# Side-chain preferences of a nanobody modelled against excinuclease ABC subunit A

A loop proline, contacted by several nanobody side chains at once, marked the site examined here. Around it lay a second proline, acidic residues and the chain's terminal phenylalanine. The target was excinuclease ABC subunit A from Rheinheimera, or possibly one domain of it.

Target sequence: MNKIITLLALSAAVVSGAAQARNDVLTLPLDSIIGTEKAKQALHNVPVYFAGQEHPAISKNWGETSTSRKTNAFGKSDEEACQWVLLSALKVLQEAAQQRGYDAVVNIRSNYQNKEFSSATEFQCGAGAIMAGVALKGDLVKF

Starting nanobody (VHH): DVQLQASGGGSVQAGGSLRLSCVASQNLPDNYSMGWYRQVPGSQRERVALIFRDLIDYAGSVEGRFTISRDNAKNSIYLQMNNLKPEDSAVYYCRASRRRTYWGQGTQVTVSS

Folding the sequences together gives this model.
């Protein structure tokens, strides 16, 4: 049985920001980053499909896996930090498929702070002054 | 039900080319995945090529030599097979799938050294 490893960041109680530690949960468009040259260079050549996106018929489903990633947001806009951490999380899912000889990751959903968000066009990201985070679930499949 | 008719197989010497055709009995929307599989006696059927909208995928053993294409006006997919090798000898099947899977009749490809 595969373990789902969720790394809950103990956000270092950092924060000396302005009277409150910022952690905004943003809903951001996938098309601002997916399909761009930045994404092509950062990702493996393994197709990824968010929940609701059409994909080839599935012949085998290994099962669900998940990841939770964070990146340094210092000196970046919320959107830029969130895009980078989304790519990092997608890459982890792609590697899981590659390691098992599977073709793709499908039914990808956001799961930031264990709160599932399913959208064909958007993802969720927790954005703060120094860290941004994305959590994803997805199924590893063969076509 | 969808019927698939595969054709274009034959005998060729190594280094030669063949073009397989698969005609569907009805127009298939672009959300069908379609592909070519091959089988040598005593082995499992293996995927050779897949096409789904703008996604095209090949088995590593044929990449760079085979090209899948789709012509919706003719309800057809094709497999152009170049630089054929003896190990490409097999029965080739076309497949169309969405909720259900449909297989064509096989067409034999034989590559002699």
């Amino acid at each position: 049985m595969n373990k789902i490893i969720t790394l809950l960041a103990l956000s270092a109680a950092v924060v000396s920001g302005a009277a409150q530690a910022r952690n905004d949960v943003l809903t951001l468009p996938l098309d601002s980053i997916i399909g761009t040259e930045k994404a092509k260079q950062a990702l493996h050549n393994v197709p990824v499909y968010f929940a609701g996106q059409e994909h080839p018929a599935i012949s085998k489903n290994w099962g669900e896996t998940s990841t939770s990633r964070k990146t340094n947001a210092f000196g970046k806009s919320d959107e830029e930090a969130c895009q980078w951490v989304l790519l990092s999380a997608l890459k982890v899912l792609q590697e899981a498929a590659q390691q098992r000889g599977y073709d793709a990751v499908v039914n990808i959903r956001s799961n930031y702070q264990n709160k599932e968000f399913s959208s064909a066009t958007e993802f969720q990201c927790g954005a703060g002054a120094i860290m941004a985070g994305v959590a994803l679930k997805g199924d590893l499949v063969k076509f | 039900d969808v019927q698939l008719q595969a054709s274009g197989g034959g005998s060729v010497q190594a280094g030669g080319s063949l073009r397989l055709s698969c005609v569907a009995s009805q127009n298939l929307p672009d959300n069908y995945s379609m592909g070519w599989y091959r089988q040598v006696p005593g082995s499992q059927r293996e995927r050779v090529a897949l096409i789904f909208r703008d996604l095209i995928d090949y088995a590593g053993s044929v990449e760079g030599r085979f090209t899948i294409s789709r012509d919706n006006a003719k309800n057809s997919i094709y497999l152009q097979m170049n630089n054929l090798k003896p190990e490409d000898s097999a029965v080739y099947y076309c497949r169309a799938s969405r909720r259900r899977t449909y297989w064509g009749q096989g067409t034999q490809v034989t590559v002699s050294s």

All structures and binding outcomes were predicted by computation, and none came from an assay. A script chose the mutations and applied them to the best design so far, termed the parent. Numbering runs sequentially along each chain rather than following an antibody scheme, and residues belong to the nanobody unless marked as the target's.

## Trial 1

L50V and R53S in CDR2 were combined with S97T in CDR3. L50 had packed against target P56 and F143, R53 had formed a salt bridge with target E54, and S97 had grazed target A57. The mutations seemed to hurt predicted binding and were discarded. No reliable pose emerged, but a smaller hydrophobic group and a lost charge pair were plausible causes.

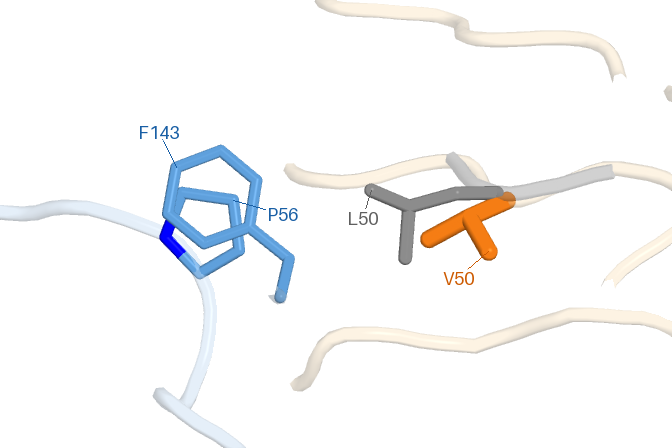
L50V overlaid on the parent's pose near target P56 and F143, with the old side chain gray, the new one orange and target residues blue. In every panel, a dashed line is a polar contact in that particular model; the text goes by what most predictions agree on, which may be fewer bonds.

## Trial 2

S33K in CDR1, F52I and R98K came next. S33 had rested on target P56, F52 had covered target E54, H55 and P56, and R98 had brushed target A57. Following these mutations, the nanobody was predicted to bind less tightly, and the parent stayed. Its placement was uncertain; lysine may have crowded the proline, or isoleucine may have substituted poorly for a flat ring.

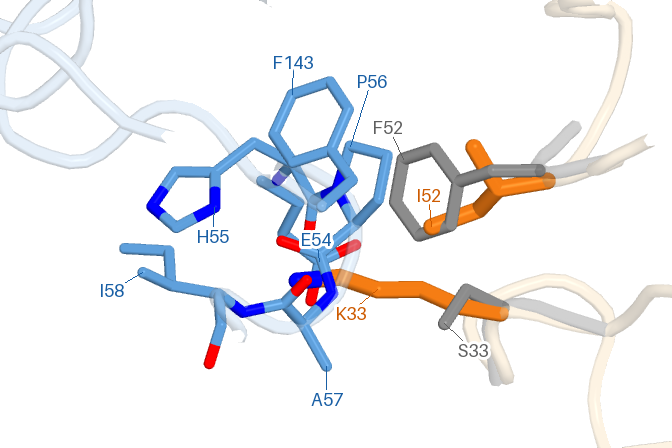
S33K and F52I overlaid on the parent's pose, with target E54 to I58 and F143.

## Trial 3

S97E alone replaced the serine that had grazed target A57. The modelled interface was likely worse than the parent's, and the variant was dropped. Without a dependable pose, contacts could not explain the decline.

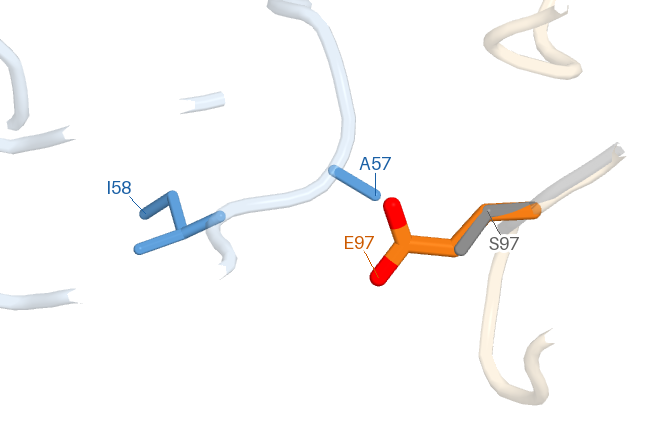
S97E overlaid on the parent's pose, with target A57 and I58.

## Trial 4

L50M, F52L and R53Y altered the CDR2 residues that together met target E54, H55, P56 and F143. The set appeared to weaken predicted binding and was not kept. The variant could not be placed with confidence. Losing the ring at 52 or the positive charge at 53 may have mattered, although neither change was isolated.

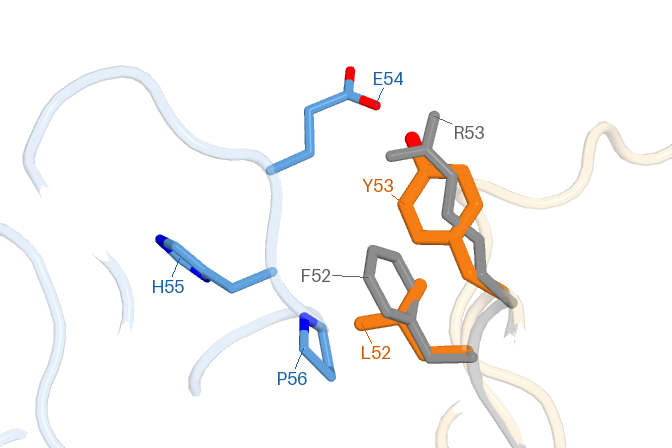
F52L and R53Y overlaid on the parent's pose, with target E54, H55 and P56.

## Trial 5

M34R, D57I and S97E were introduced together. M34 had made no lasting target contact, D57 had sat near the likewise negative target D103, and S97 had skimmed target A57. The resulting nanobody was predicted to bind far more tightly and became the parent.

I57 now packed against target D103 and E97 against target A57, while R34 made no steady contact. Relief of repulsion between the two aspartates was the simplest explanation, though no mutation could be credited alone. Since S97E had been unfavorable by itself, its effect either depended on its companions or was outweighed by them.

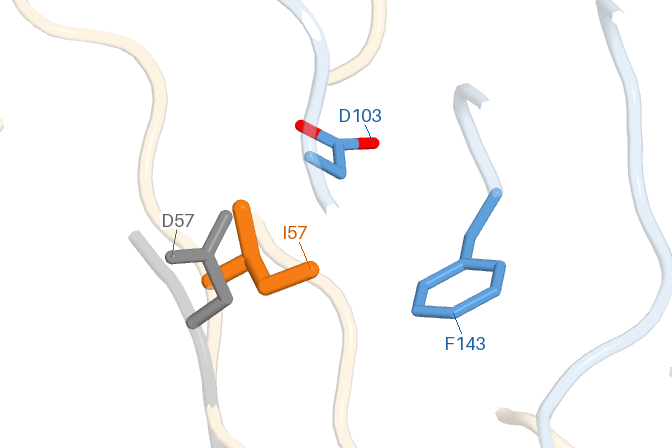
D57I with target D103 and F143.

## Trial 6

I57L, E97D and R99G changed the residues lying against target D103 and A57, along with an arginine lacking any steady contact. The computed interface was likely about equal to that of the parent, which was retained. L57 still packed against target D103, while D97 and G99 only brushed target A57. Leucine seemed an acceptable substitute for isoleucine, although opposing effects could have cancelled.

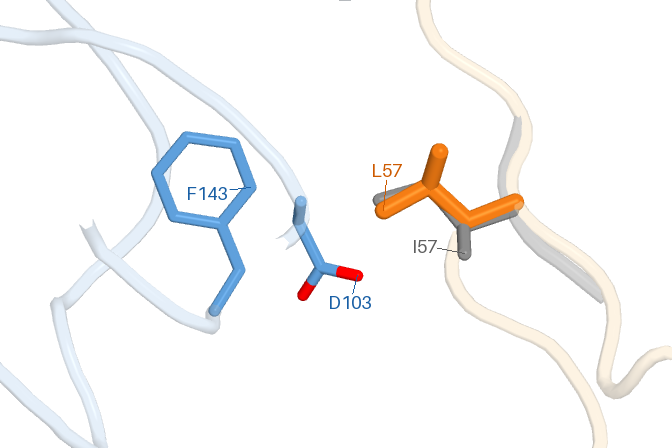
I57L with target D103 and F143.

## Trial 7

F52I, L55K and I57R all fell in CDR2. F52 had covered target E54 to P56, L55 had met target P47, P56 and F143, and I57 had adjoined target D103. The mutations seemed to damage predicted binding severely and were rejected. No trustworthy pose was found, perhaps because the ring was gone and two nonpolar packing groups had become charges, which are costly to bury.

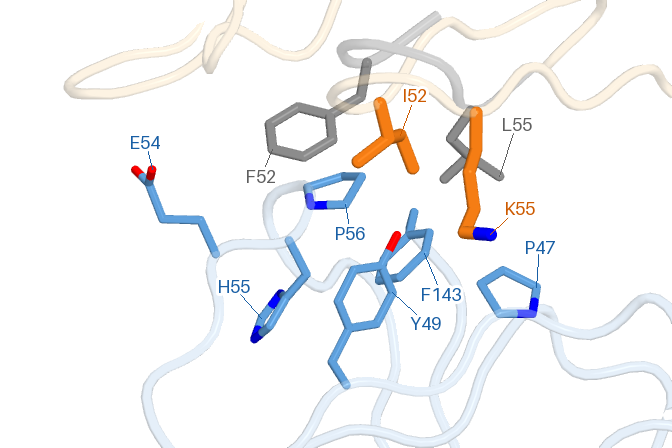
F52I and L55K overlaid on the parent's pose, with target P47, Y49, E54 to P56 and F143.

## Trial 8

P29S and S33A in CDR1 accompanied L55V. P29 had no stable target contact, S33 by now only grazed target P56, and L55 spanned target P47, P56 and F143. With these mutations the nanobody was expected to bind more tightly, and it became the parent.

A33 packed against target P56, while V55 kept only target P47. Elsewhere, L50 shifted from target F143 to target P56, F52 reached target Y49, and E97 gained a hydrogen bond to the backbone of target A57. R53 stopped packing against target E54 but kept its salt bridge. A methyl group suited to the nonpolar proline ring, together with a shorter residue at 55, may have let the interface settle differently.

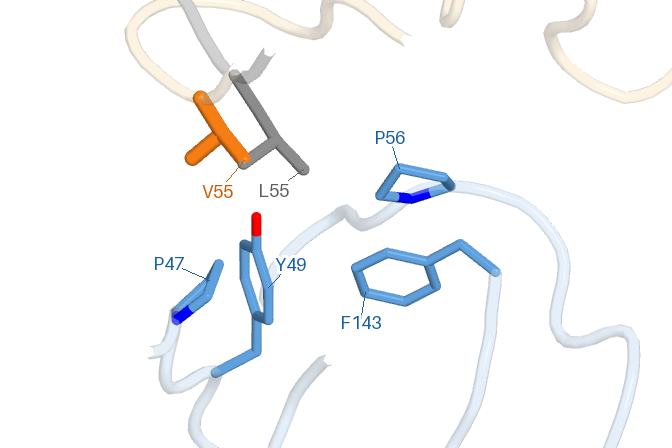
L55V with target P47, Y49, P56 and F143.

## Trial 9

V55I added one carbon to the side chain resting on target P47. The predicted interface was likely worse than the parent's, so valine stayed. I55 still met target P47, and no lost contact accounted for the result. The position probably offered little room for extra bulk in this pose.

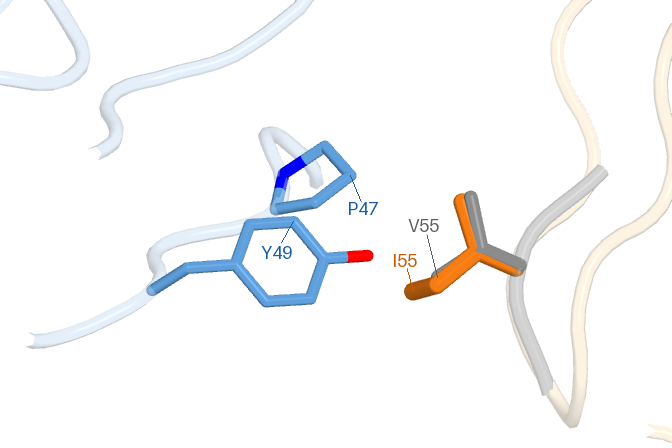
V55I with target P47 and Y49.

## Trial 10

F52E, V55N and R95L were tried together. F52 had lain across target Y49, E54, H55 and P56, V55 had met target P47, and R95 had just reached target A57. The combination appeared very harmful to predicted binding and was dropped. No pose was reliable. Polar groups presumably suited the prolines poorly, and E52 may also have repelled target E54.

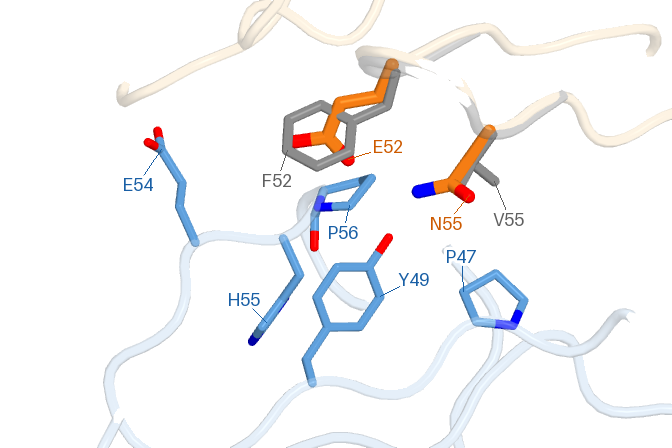
F52E and V55N overlaid on the parent's pose, with target P47, Y49 and E54 to P56.

## Trial 11

R95S, E97D and R98K reshaped CDR3. R95 had grazed target A57, E97 had packed against that alanine and bonded to its backbone, and R98 had formed a salt bridge with target E54. Following these mutations, binding was predicted to be much weaker, and the parent stood.

S95 and K98 made no steady contact, and D97 lost the hydrogen bond, although L50 regained target F143. Charge was conserved at 97 and 98, so side-chain reach and geometry may have mattered, as may the loss of R95.

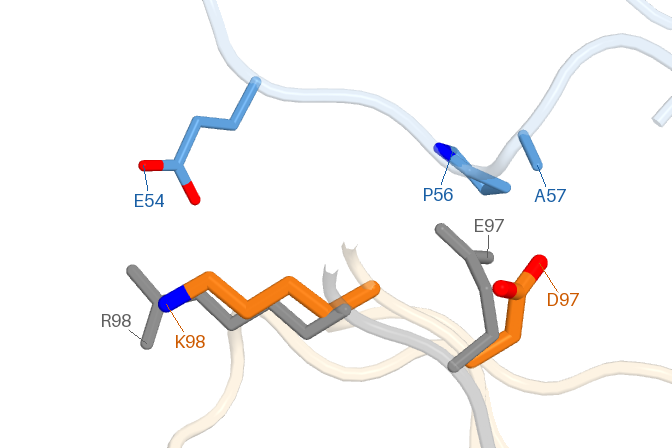
E97D and R98K with target E54, P56 and A57.

## Trial 12

R53G, I57R and R99S removed two arginines and introduced another. R53 had paired with target E54, I57 had packed against target D103 and F143, and R99 had lacked a lasting partner. The modelled interface was likely far worse than the parent's, and the variant was discarded. It had no dependable pose. Any attraction between R57 and target D103 apparently failed to offset the loss of a salt bridge and a compact nonpolar group.

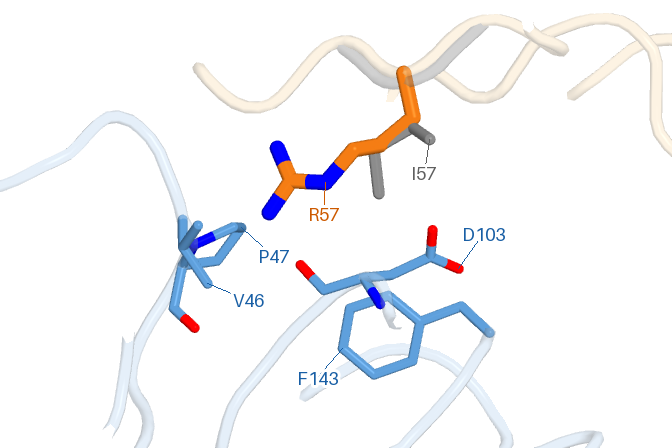
I57R overlaid on the parent's pose, with target V46, P47, D103 and F143.

## Trial 13

A33G, F52Y and E97D were each chemically modest. A33 had touched target P56, F52 had covered target Y49 and E54 to P56, and E97 had bonded to target A57. Together they seemed to hurt predicted binding greatly and were not retained.

G33 lost the proline contact. Y52 kept the ring's packing and added hydrogen bonds to the backbone of target E54 and H55, while D97 preserved the contacts with target A57. The missing methyl group, glycine's flexibility or the cost of burying a hydroxyl could each have contributed. Extra hydrogen bonds did not guarantee a better prediction.

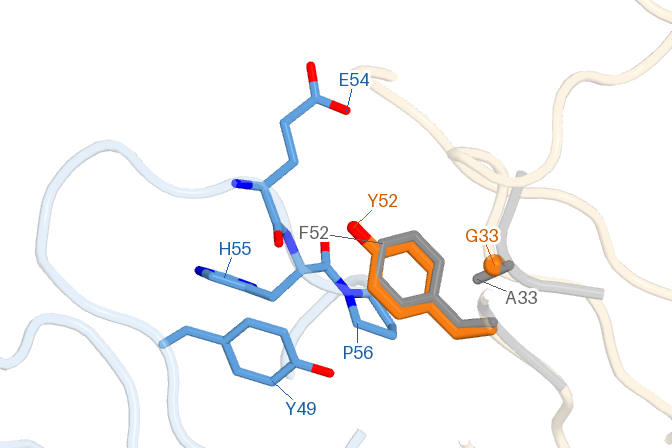
F52Y and A33G with target Y49, E54, H55 and P56.

## Trial 14

I57A, R95L and E97K were combined. I57 had rested on target D103 and F143, R95 had skimmed target A57, and E97 had bonded to that residue's backbone. The nanobody was then expected to bind far less tightly, leaving the parent in place. Its pose was unresolved, but alanine offers less packing surface, and a lysine side chain cannot accept a backbone hydrogen bond as glutamate can.

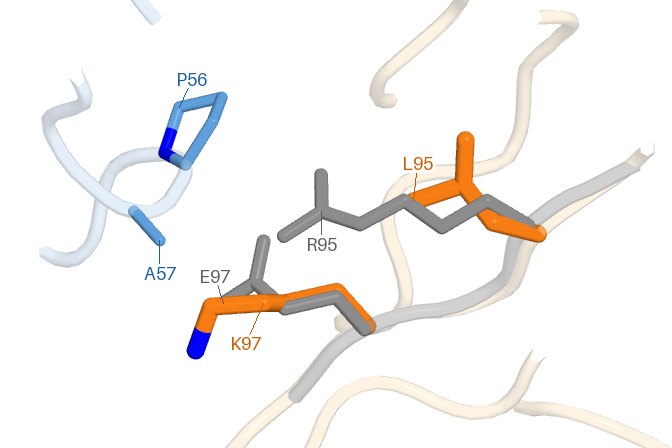
E97K and R95L overlaid on the parent's pose, with target P56 and A57.

## Trial 15

R99G alone removed a CDR3 side chain that had no steady target contact. The computed interface was likely better than the parent's, and the mutation was carried forward. G99 made no steady contact either, so contacts did not explain the gain. Glycine may have eased the loop conformation beside E97 and R98, although it had brought no net benefit among the mutations of trial 6.

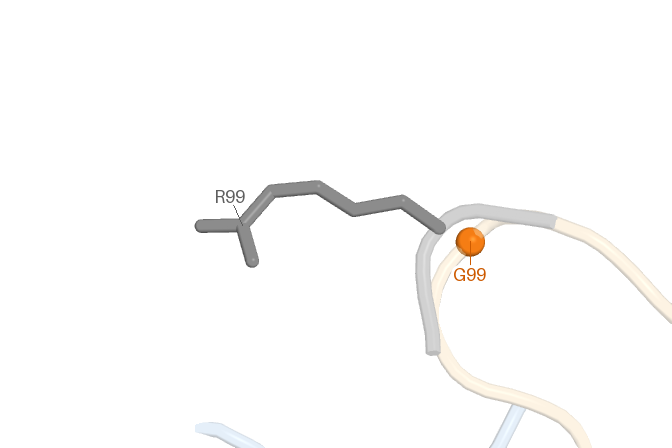
R99G, with no target residue near enough to be drawn.

## Trial 16

F52K, V55H and I57N replaced three hydrophobic CDR2 residues. F52 had covered target Y49 and E54 to P56, V55 had met target P47, and I57 had adjoined target D103 and F143. The set seemed to impair predicted binding sharply and was rejected. No credible pose remained, probably because much of the nonpolar binding face had become polar.

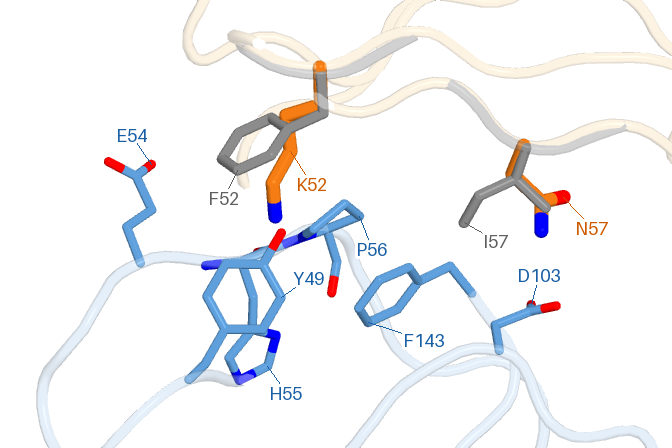
F52K and I57N overlaid on the parent's pose, with target Y49, E54 to P56, D103 and F143.

## The final design and the preferences of the site

The best design came from trial 15 and carried P29S, S33A, M34R, L55V, D57I, S97E and R99G. It was predicted to bind far better than the starting nanobody, with a confidently modelled interface.

Final sequence: DVQLQASGGGSVQAGGSLRLSCVASQNLSDNYARGWYRQVPGSQRERVALIFRDVIIYAGSVEGRFTISRDNAKNSIYLQMNNLKPEDSAVYYCRAERGRTYWGQGTQVTVSS

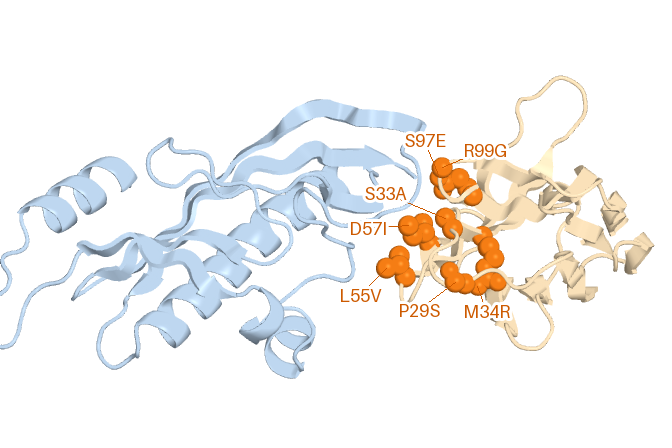
The whole final complex, with the target pale blue, the nanobody pale orange and side chains differing from the start as orange spheres.

The predictions favored a closely fitted nonpolar center. A33, L50 and F52 surrounded target P56, with the phenylalanine also covering target Y49, E54 and H55. Valine suited position 55, against target P47, better than isoleucine did. At 57, isoleucine or perhaps leucine fitted beside target D103 and F143.

Around this center, the predictions favored long charged side chains. Framework R47, which was never varied, paired with target D103 and bonded to the backbone of target F143. R53 and R98 formed salt bridges with target E54, and E97 bonded to the backbone of target A57, though this glutamate had been unfavorable alone in the starting design. Glycine was preferred to arginine at 99.

The predictions disfavored designs that replaced F52, put polar or charged residues at 55 or 57, removed R53, placed glycine or lysine at 33, or exchanged R98 for lysine. Most of those mutations were tested in groups, so the overall pattern was better supported than any single substitution.